# Mutating a nanobody against acylphosphatase

The target was an acylphosphatase from sordariomyceta.

Target sequence: MAKRVYFLAHGGQVQGVGFRYFTQKRASEYGLTGWCRNTDNNKVEGEAQGDEDALKKLLKDIDEGPRSARVVKLDQEERDLVQDENDFAVRR

Starting nanobody, numbered sequentially rather than by an antibody scheme: QLQLVESGGGLVQAGGSMRLSCAASGSIIDLIMGWHRQAPGKQRELVAAITRVGTYYDDSVKGRFTISRDNTKNTVYLQMNSLKVEDTAVYYCARRRDGSTTAYYWGQGTQVTVSS

The two are predicted to dock like this:
């Protein structure tokens, strides 16, 4: 069953550590679509859509972060599904 | 095993200030350290965190609370200014467990009560 989740990762350190590309790679590996970007206030946000178990894997990876990241909190919110989304994009 | 001992809690009037301390039994410089609080009937929530390279504050405390640390004393501080009745809670010092952002090593907690 497909779901869509918004996420917001708060750092100590989440920007400048390859976080967006880490997220994109993991999302693509799990067959998820969506997007992520750096916010103006030193966080990483995005949305991911697909299989619920795949989403749980991605959210666990985001919660841990790449090696250089220091994630201190991860906010999550369910969102409505989006049609015709075919990839996971890194946004500006 | 890292041990955490909080101190500094108590009763304070609204608008007042209070400083909490958390003494750790070992080095904290490379750890993610934080303060959480639990108000009656509510879940424990992250208030502030400090890492080697940055800090985090919950929106409800920004501009009023300051987290800091003294790495030579292995101590984390929470300076709380302009206190409100809504800040009343048990405050816990915490260190994030390696490999998990949802599991922590916790202190025993210290009560902060803000009276009007």

All structures and binding effects described here were computed predictions, not laboratory measurements.

## 1. Asp98Arg

Carrying Asp98Arg, the binder was predicted to interact more strongly with the target than the starting design did. The starting nanobody could not be placed on the target with confidence. In the variant, Arg98 in CDR3 hydrogen-bonded to the backbone of target Glu64, Gly65 and Pro66, formed a salt bridge with Glu64, and lay against Arg67 and Arg70.

Arginine can donate hydrogen bonds to several oxygens at once, which probably outweighed the like charge of target Arg70 nearby. This variant became the reference.

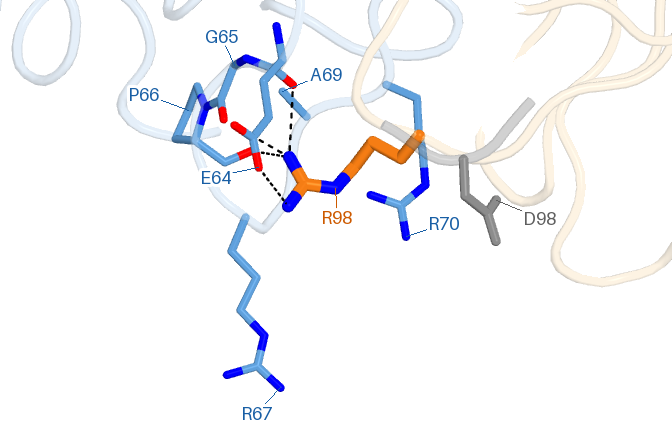
Asp98Arg near target Glu64, Gly65, Pro66 and Arg70, with the old binder overlaid on the new pose (old side chain gray, new orange, target residues blue). Dashes in these pictures mark polar contacts in a single prediction; the text goes by what most predictions agree on, which may be fewer bonds.

## 2. Arg96Gln

Arg96Gln, compared with the reference, was predicted to reduce affinity sharply. Arg96 in CDR3 had hydrogen-bonded to the backbone of target Val71, and with glutamine no reliable binding arrangement emerged. Glutamine can also donate hydrogen bonds, so the missing property may have been reach or positive charge. Arg96 stayed.

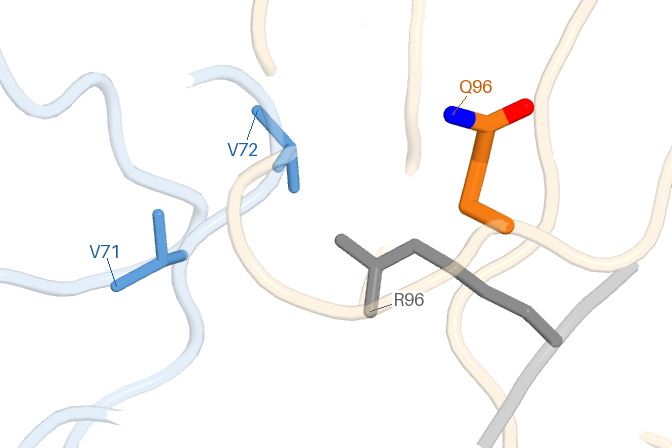
Arg96Gln overlaid on the earlier design's pose, beside target Val71 and Val72.

## 3. Thr55Ser, Tyr56Val and Asp58Tyr

The binder with Thr55Ser, Tyr56Val and Asp58Tyr was expected to bind far less avidly than the reference. Among these CDR2 residues, Tyr56 had rested against target His10 and Val72, while Thr55 only grazed target Gly11 and Gly12, and Asp58 target Lys73.

The variant had no dependable placement and was dropped. Losing the broad aromatic ring was a plausible cause, although no mutation was isolated.

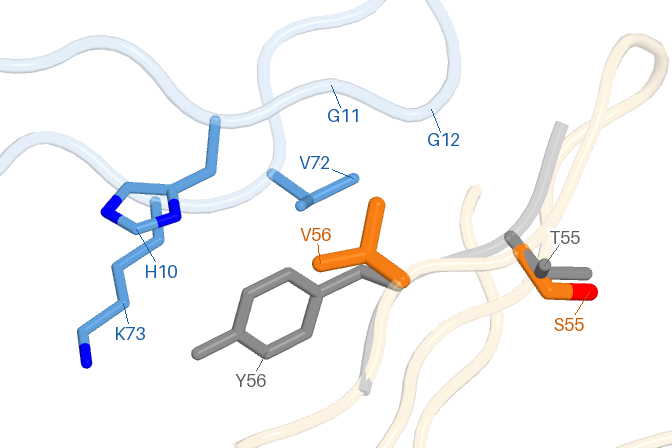
Tyr56Val and Thr55Ser overlaid on the earlier design's pose, with target His10, Gly11, Gly12 and Val72.

## 4. Arg96Lys and Ala103Lys

For Arg96Lys with Ala103Lys, the affinity prediction was a large improvement over the reference. Lys96 kept the hydrogen bond to the backbone of target Val71 and added a salt bridge with Asp63. Position 103, also in CDR3, made no lasting contact before or after. Elsewhere, framework Leu46 met target Val72, binder Arg98 bonded to the backbone of target Ala69, and the binder's Gly99 backbone bonded to target Glu64. Binder Thr101 lost its packing against target Asp63.

The new charge pair was an attractive explanation, but a contribution from Lys103 could not be excluded. Both mutations entered the reference.

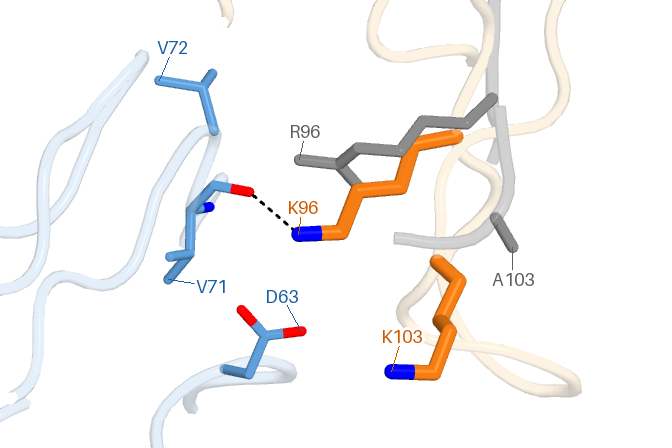
Arg96Lys and Ala103Lys, shown with target Asp63, Val71 and Val72.

## 5. Tyr56Thr and Asp58Gln

Tyr56Thr with Asp58Gln was likely a major setback for predicted binding. In the reference, Tyr56 covered target His10 and Val72, and Asp58 brushed target Lys73. The variant yielded no trustworthy complex and was set aside. As in variant 3, a short, branched residue had replaced the ring, suggesting that this patch needed a larger surface, though position 58 changed both times too.

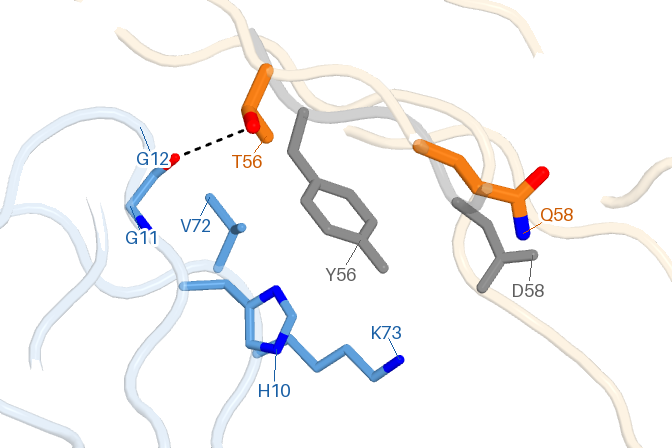
Tyr56Thr and Asp58Gln, shown with target His10, Val72 and Lys73.

## 6. Met33Ile, Val53Gly and Arg97Gln

Carrying Met33Ile, Val53Gly and Arg97Gln, the binder formed a stronger modelled interaction than the reference. Position 33 in CDR1 had no consistent contact in either form. Val53 in CDR2 had pressed against target Gln13 and Arg70, whereas glycine only skimmed Gly12 and Gln13. In CDR3, Gln97 lightly touched target Asp63, where Arg97 had held no stable contact.

Binder Thr51 gained packing with target Gly12, Lys96 with target Val72, and the Gly99 backbone bonded to target Asp63. Meanwhile Lys96 lost its bond to target Val71, and Arg98 lost its salt bridge with target Glu64 and its bond to Ala69. This mixed exchange did not clearly explain the gain. All three mutations were carried into the new reference.

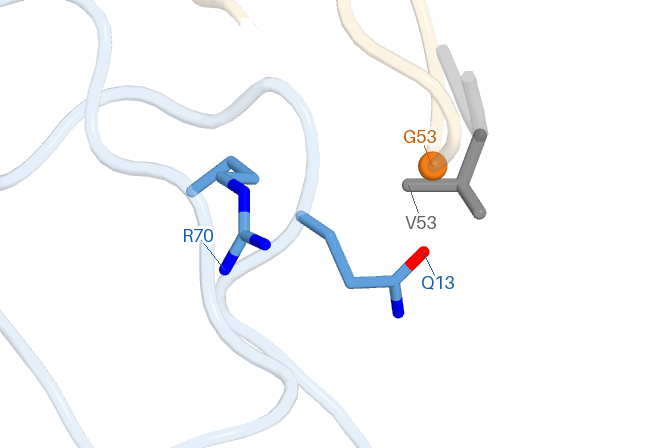
Val53Gly beside target Gln13 and Arg70.

## 7. Tyr56Phe

Tyr56Phe, compared with the reference, was predicted to leave affinity about the same. Phenylalanine sat against target His10 and Val72 just as tyrosine had. The hydroxyl therefore seemed dispensable, consistent with the ring doing the work at this CDR2 position. The reference kept tyrosine.

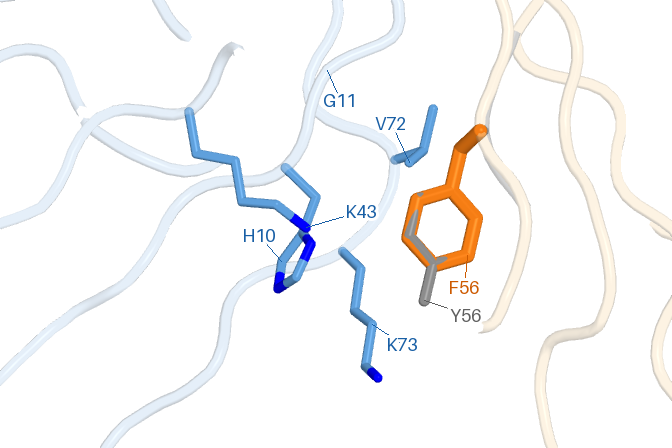
Tyr56Phe with target His10, Val72 and neighboring residues.

## 8. Arg52Phe, Gly54Lys and Gly99Ala

The binder with Arg52Phe, Gly54Lys and Gly99Ala was expected to bind much less avidly than the reference. In CDR2, Arg52 had sat near the like charge of target Arg70, and Gly54 had just reached target Gly12. In CDR3, the Gly99 backbone had bonded to target Asp63.

Despite removing a possible repulsion, the variant could not be reliably positioned and was discarded. Replacing glycines can crowd or restrict a loop, but the responsible mutation remained unknown.

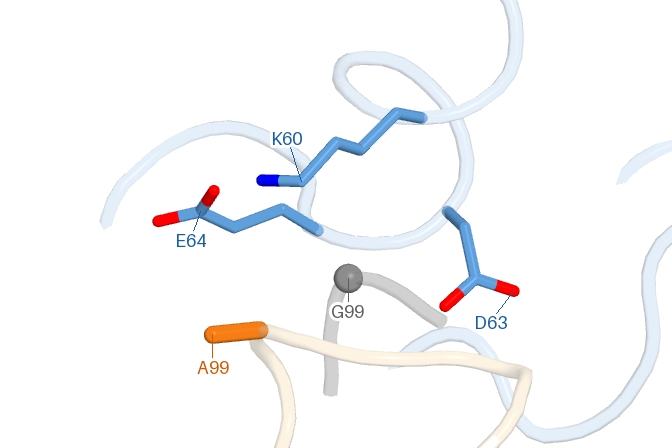
Gly99Ala overlaid on the earlier design's pose, with target Lys60, Asp63 and Glu64.

## 9. Ile32Trp, Arg52Ala and Thr101Tyr

Together, Ile32Trp, Arg52Ala and Thr101Tyr were likely a severe setback for computed affinity. Ile32 in CDR1 had nestled against target Arg70 and Val72, Arg52 had lain near target Arg70, and Thr101 in CDR3 had contacted target Asp63 and Leu74.

No convincing complex was found, and the reference stood. The bulky aromatics may not have fitted, though this variant also shared the loss of Arg52 with variant 8.

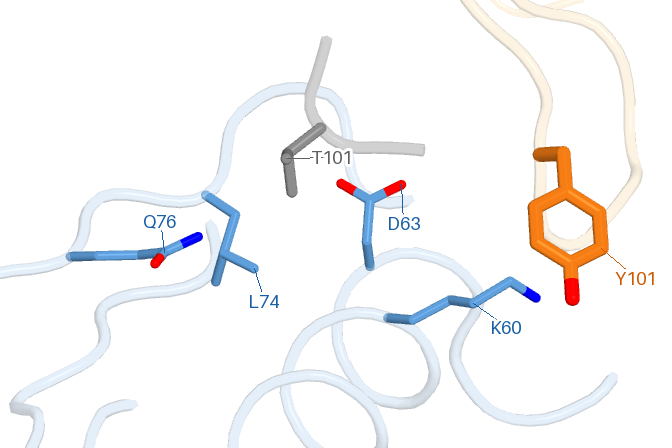
Thr101Tyr overlaid on the earlier design's pose, with target Lys60, Asp63, Leu74 and Gln76.

## 10. Arg98Gln and Thr101Tyr

Carrying Arg98Gln and Thr101Tyr, the binder had a weaker predicted interaction than the reference. Gln98 bonded to the backbone of target Glu64 and Ala69 and still leaned on Glu64, but lacked arginine's bonds to Gly65 and Pro66 and its packing with Arg70. Tyr101 gave up target Asp63 and Leu74 for a glancing contact with Lys60.

The binder's Gly99 and Ser100 backbones also released target Asp63. New hydrogen bonds from Tyr56 to target Lys73 and from Lys96 to the target's Asp63 backbone apparently did not compensate. Neither mutation was kept.

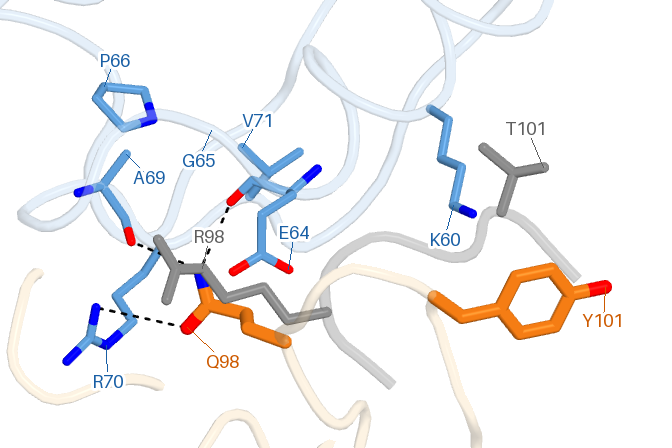
Arg98Gln and Thr101Tyr with target Lys60, Glu64, Gly65, Pro66, Ala69 and Arg70.

## 11. Lys96Phe

Lys96Phe, compared with the reference, was predicted to reduce affinity greatly. Phenylalanine preserved the packing with target Val72 but could not form the salt bridge with Asp63. Binder Leu46 also lost its packing with target Lys73, and Arg98 with target Glu64 and Arg70.

Taken with Arg96Gln, this suggested that position 96 needed a positive charge and that hydrophobic contact was no substitute. Lysine stayed.

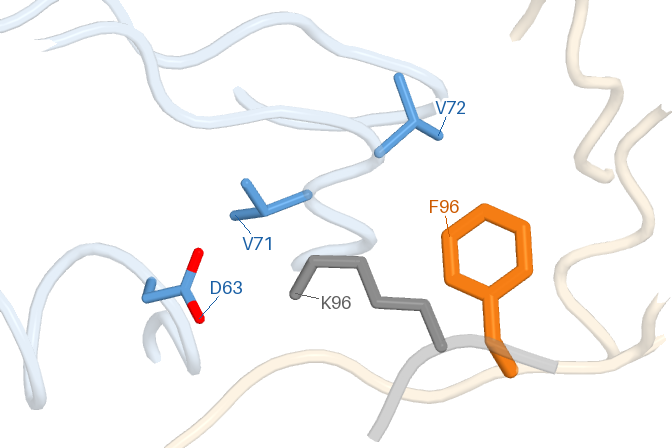
Lys96Phe beside target Asp63, Val71 and Val72.

## 12. Thr101Ser

The binder with Thr101Ser was expected to bind about as avidly as the reference. Threonine had fitted against target Asp63 and Leu74, whereas serine, lacking the methyl group, only grazed Asp63. Binder Lys96 regained its bond to the backbone of target Val71. Either the lost packing mattered little or that bond offset it. The reference was unchanged.

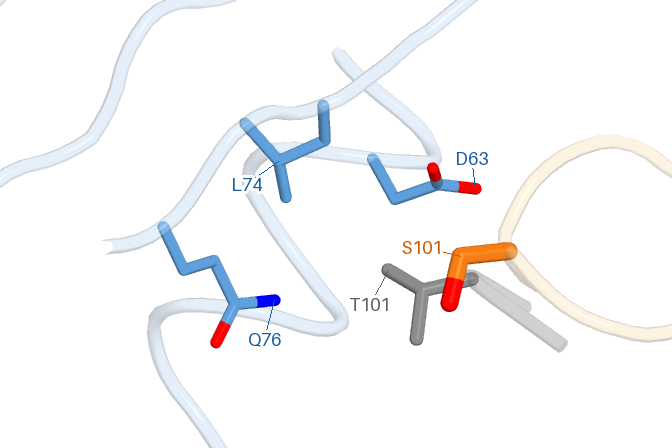
Thr101Ser with target Asp63, Leu74 and Gln76.

## 13. Gly99Lys

For Gly99Lys, predicted affinity showed no real departure from the reference. Lys99 made only slight contact with target Glu64, and the backbone bonds from binder positions 99 and 100 to target Asp63 disappeared, as did Arg98's packing with target Arg70. Lys96 exchanged packing with target Val72 for bonds to the backbone of Asp63 and Val71, and Tyr56 picked up target Lys73.

CDR3 thus seemed able to trade some hydrogen bonds for others. Glycine was retained.

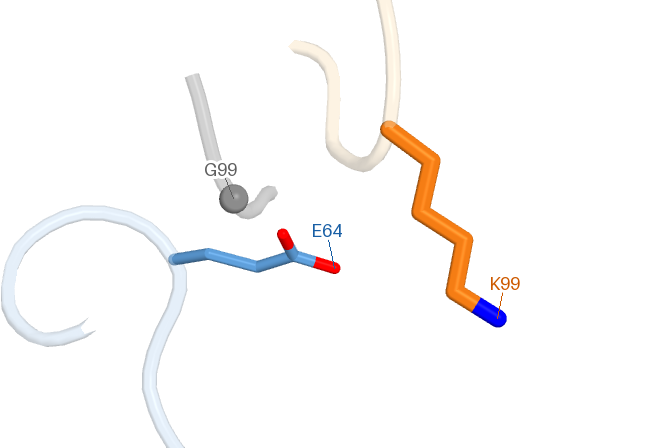
Gly99Lys near target Glu64, with the old binder overlaid on the new pose.

## 14. Arg98Glu

Arg98Glu was likely a setback for modelled binding. Arginine had engaged the target backbone from Glu64 to Pro66, but glutamate held no persistent contact, and binder Gly99 lost its bond to target Asp63.

A carboxylate cannot donate hydrogen bonds to backbone carbonyls and was probably repelled by target Asp63 and Glu64. That reading also fitted the starting design's Asp98. Arginine stayed.

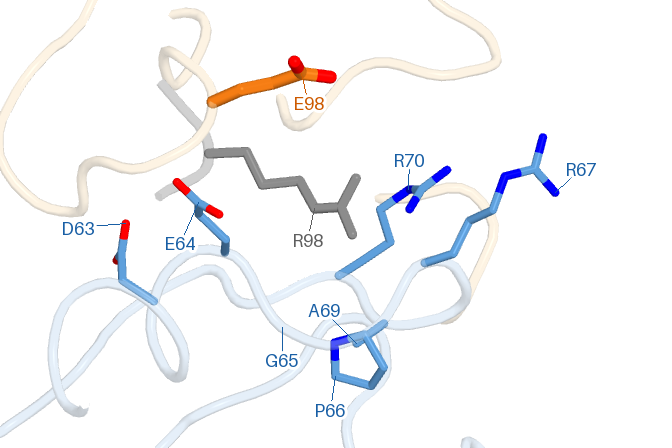
Arg98Glu with target Asp63, Glu64, Gly65, Pro66 and Arg70.

## 15. Thr51Ser, Arg98Ile and Ser100Thr

Carrying Thr51Ser, Arg98Ile and Ser100Thr, the binder formed a weaker computed interaction than the reference. Ser51 in CDR2 kept contact with target Arg70 but lost Gly12. Ile98 rested on target Glu64 without arginine's hydrogen bonds, and the backbone bond from position 100 moved from target Asp63 to Lys60. Binder Gly99 and Thr101 also lost their hold on target Asp63.

Arg52 gained a bond to the backbone of target Ser68, and Tyr56 one to target Lys73. Losing Arg98 was the likeliest cause of the decline, given variant 14, though it was not isolated here. The variant was dropped.

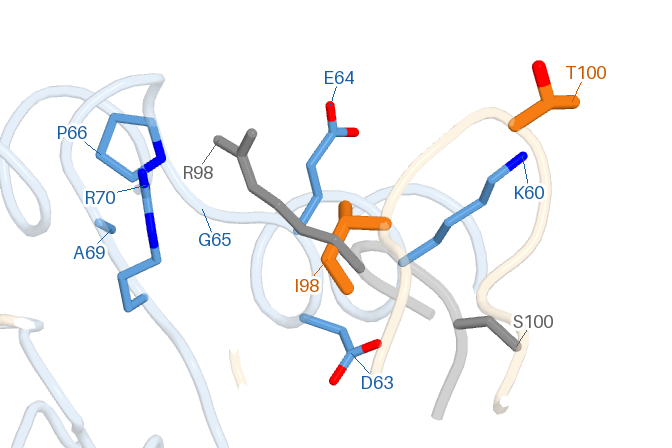
Arg98Ile and Ser100Thr with target Lys60, Asp63, Glu64 and Arg70.

## 16. Asp30Glu

Asp30Glu, compared with the reference, was predicted to roughly preserve affinity. Asp30 in CDR1 had scarcely reached target Arg70, while the longer glutamate formed a salt bridge with it, along with a backbone hydrogen bond. These added contacts did not explain the flat result, although charge pairs often gain little over interactions with water. The mutation was not adopted.

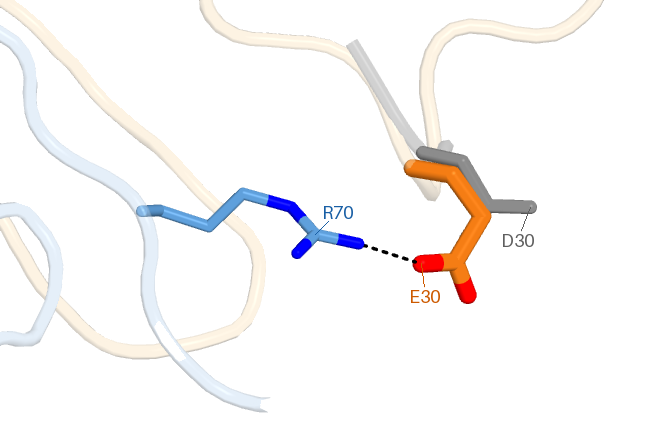
Asp30Glu beside target Arg70.

## What the predictions favored

The best design was variant 6, which carried Met33Ile, Val53Gly, Arg96Lys, Arg97Gln, Asp98Arg and Ala103Lys. It was predicted to bind far better than the starting nanobody, with moderate confidence in the modelled interface.

Final sequence: QLQLVESGGGLVQAGGSMRLSCAASGSIIDLIIGWHRQAPGKQRELVAAITRGGTYYDDSVKGRFTISRDNTKNTVYLQMNSLKVEDTAVYYCARKQRGSTTKYYWGQGTQVTVSS

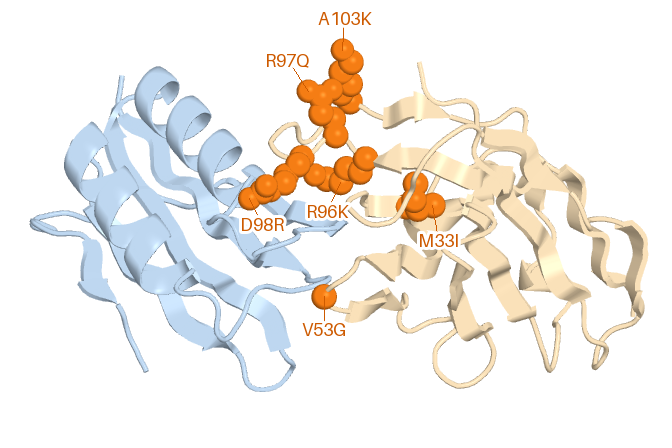
The final complex, with the target pale blue, the binder pale orange and side chains that differ from the start as orange spheres.

The predictions most clearly favored positive side chains at CDR3 positions 96 and 98: a lysine to pair with target Asp63, and an arginine to hydrogen-bond to the target backbone from Glu64 to Pro66. They also appeared to favor an aromatic ring at binder position 56, either tyrosine or phenylalanine, over target His10 and Val72. Binder Ile32, Leu46, Ala49 and Thr51 supplied further packing around target Arg70, Val72 and Lys73, though their individual importance was untested. Glutamate at binder position 30, lysine at 99 and serine at 101 were tolerated without benefit.

The predictions disfavored the neutral replacements tried at binder position 96 and the acidic or neutral ones at 98. With less certainty, because the mutations came in groups, they also argued against small residues at 56, removal of Arg52, and bulky aromatics at 32 and 101.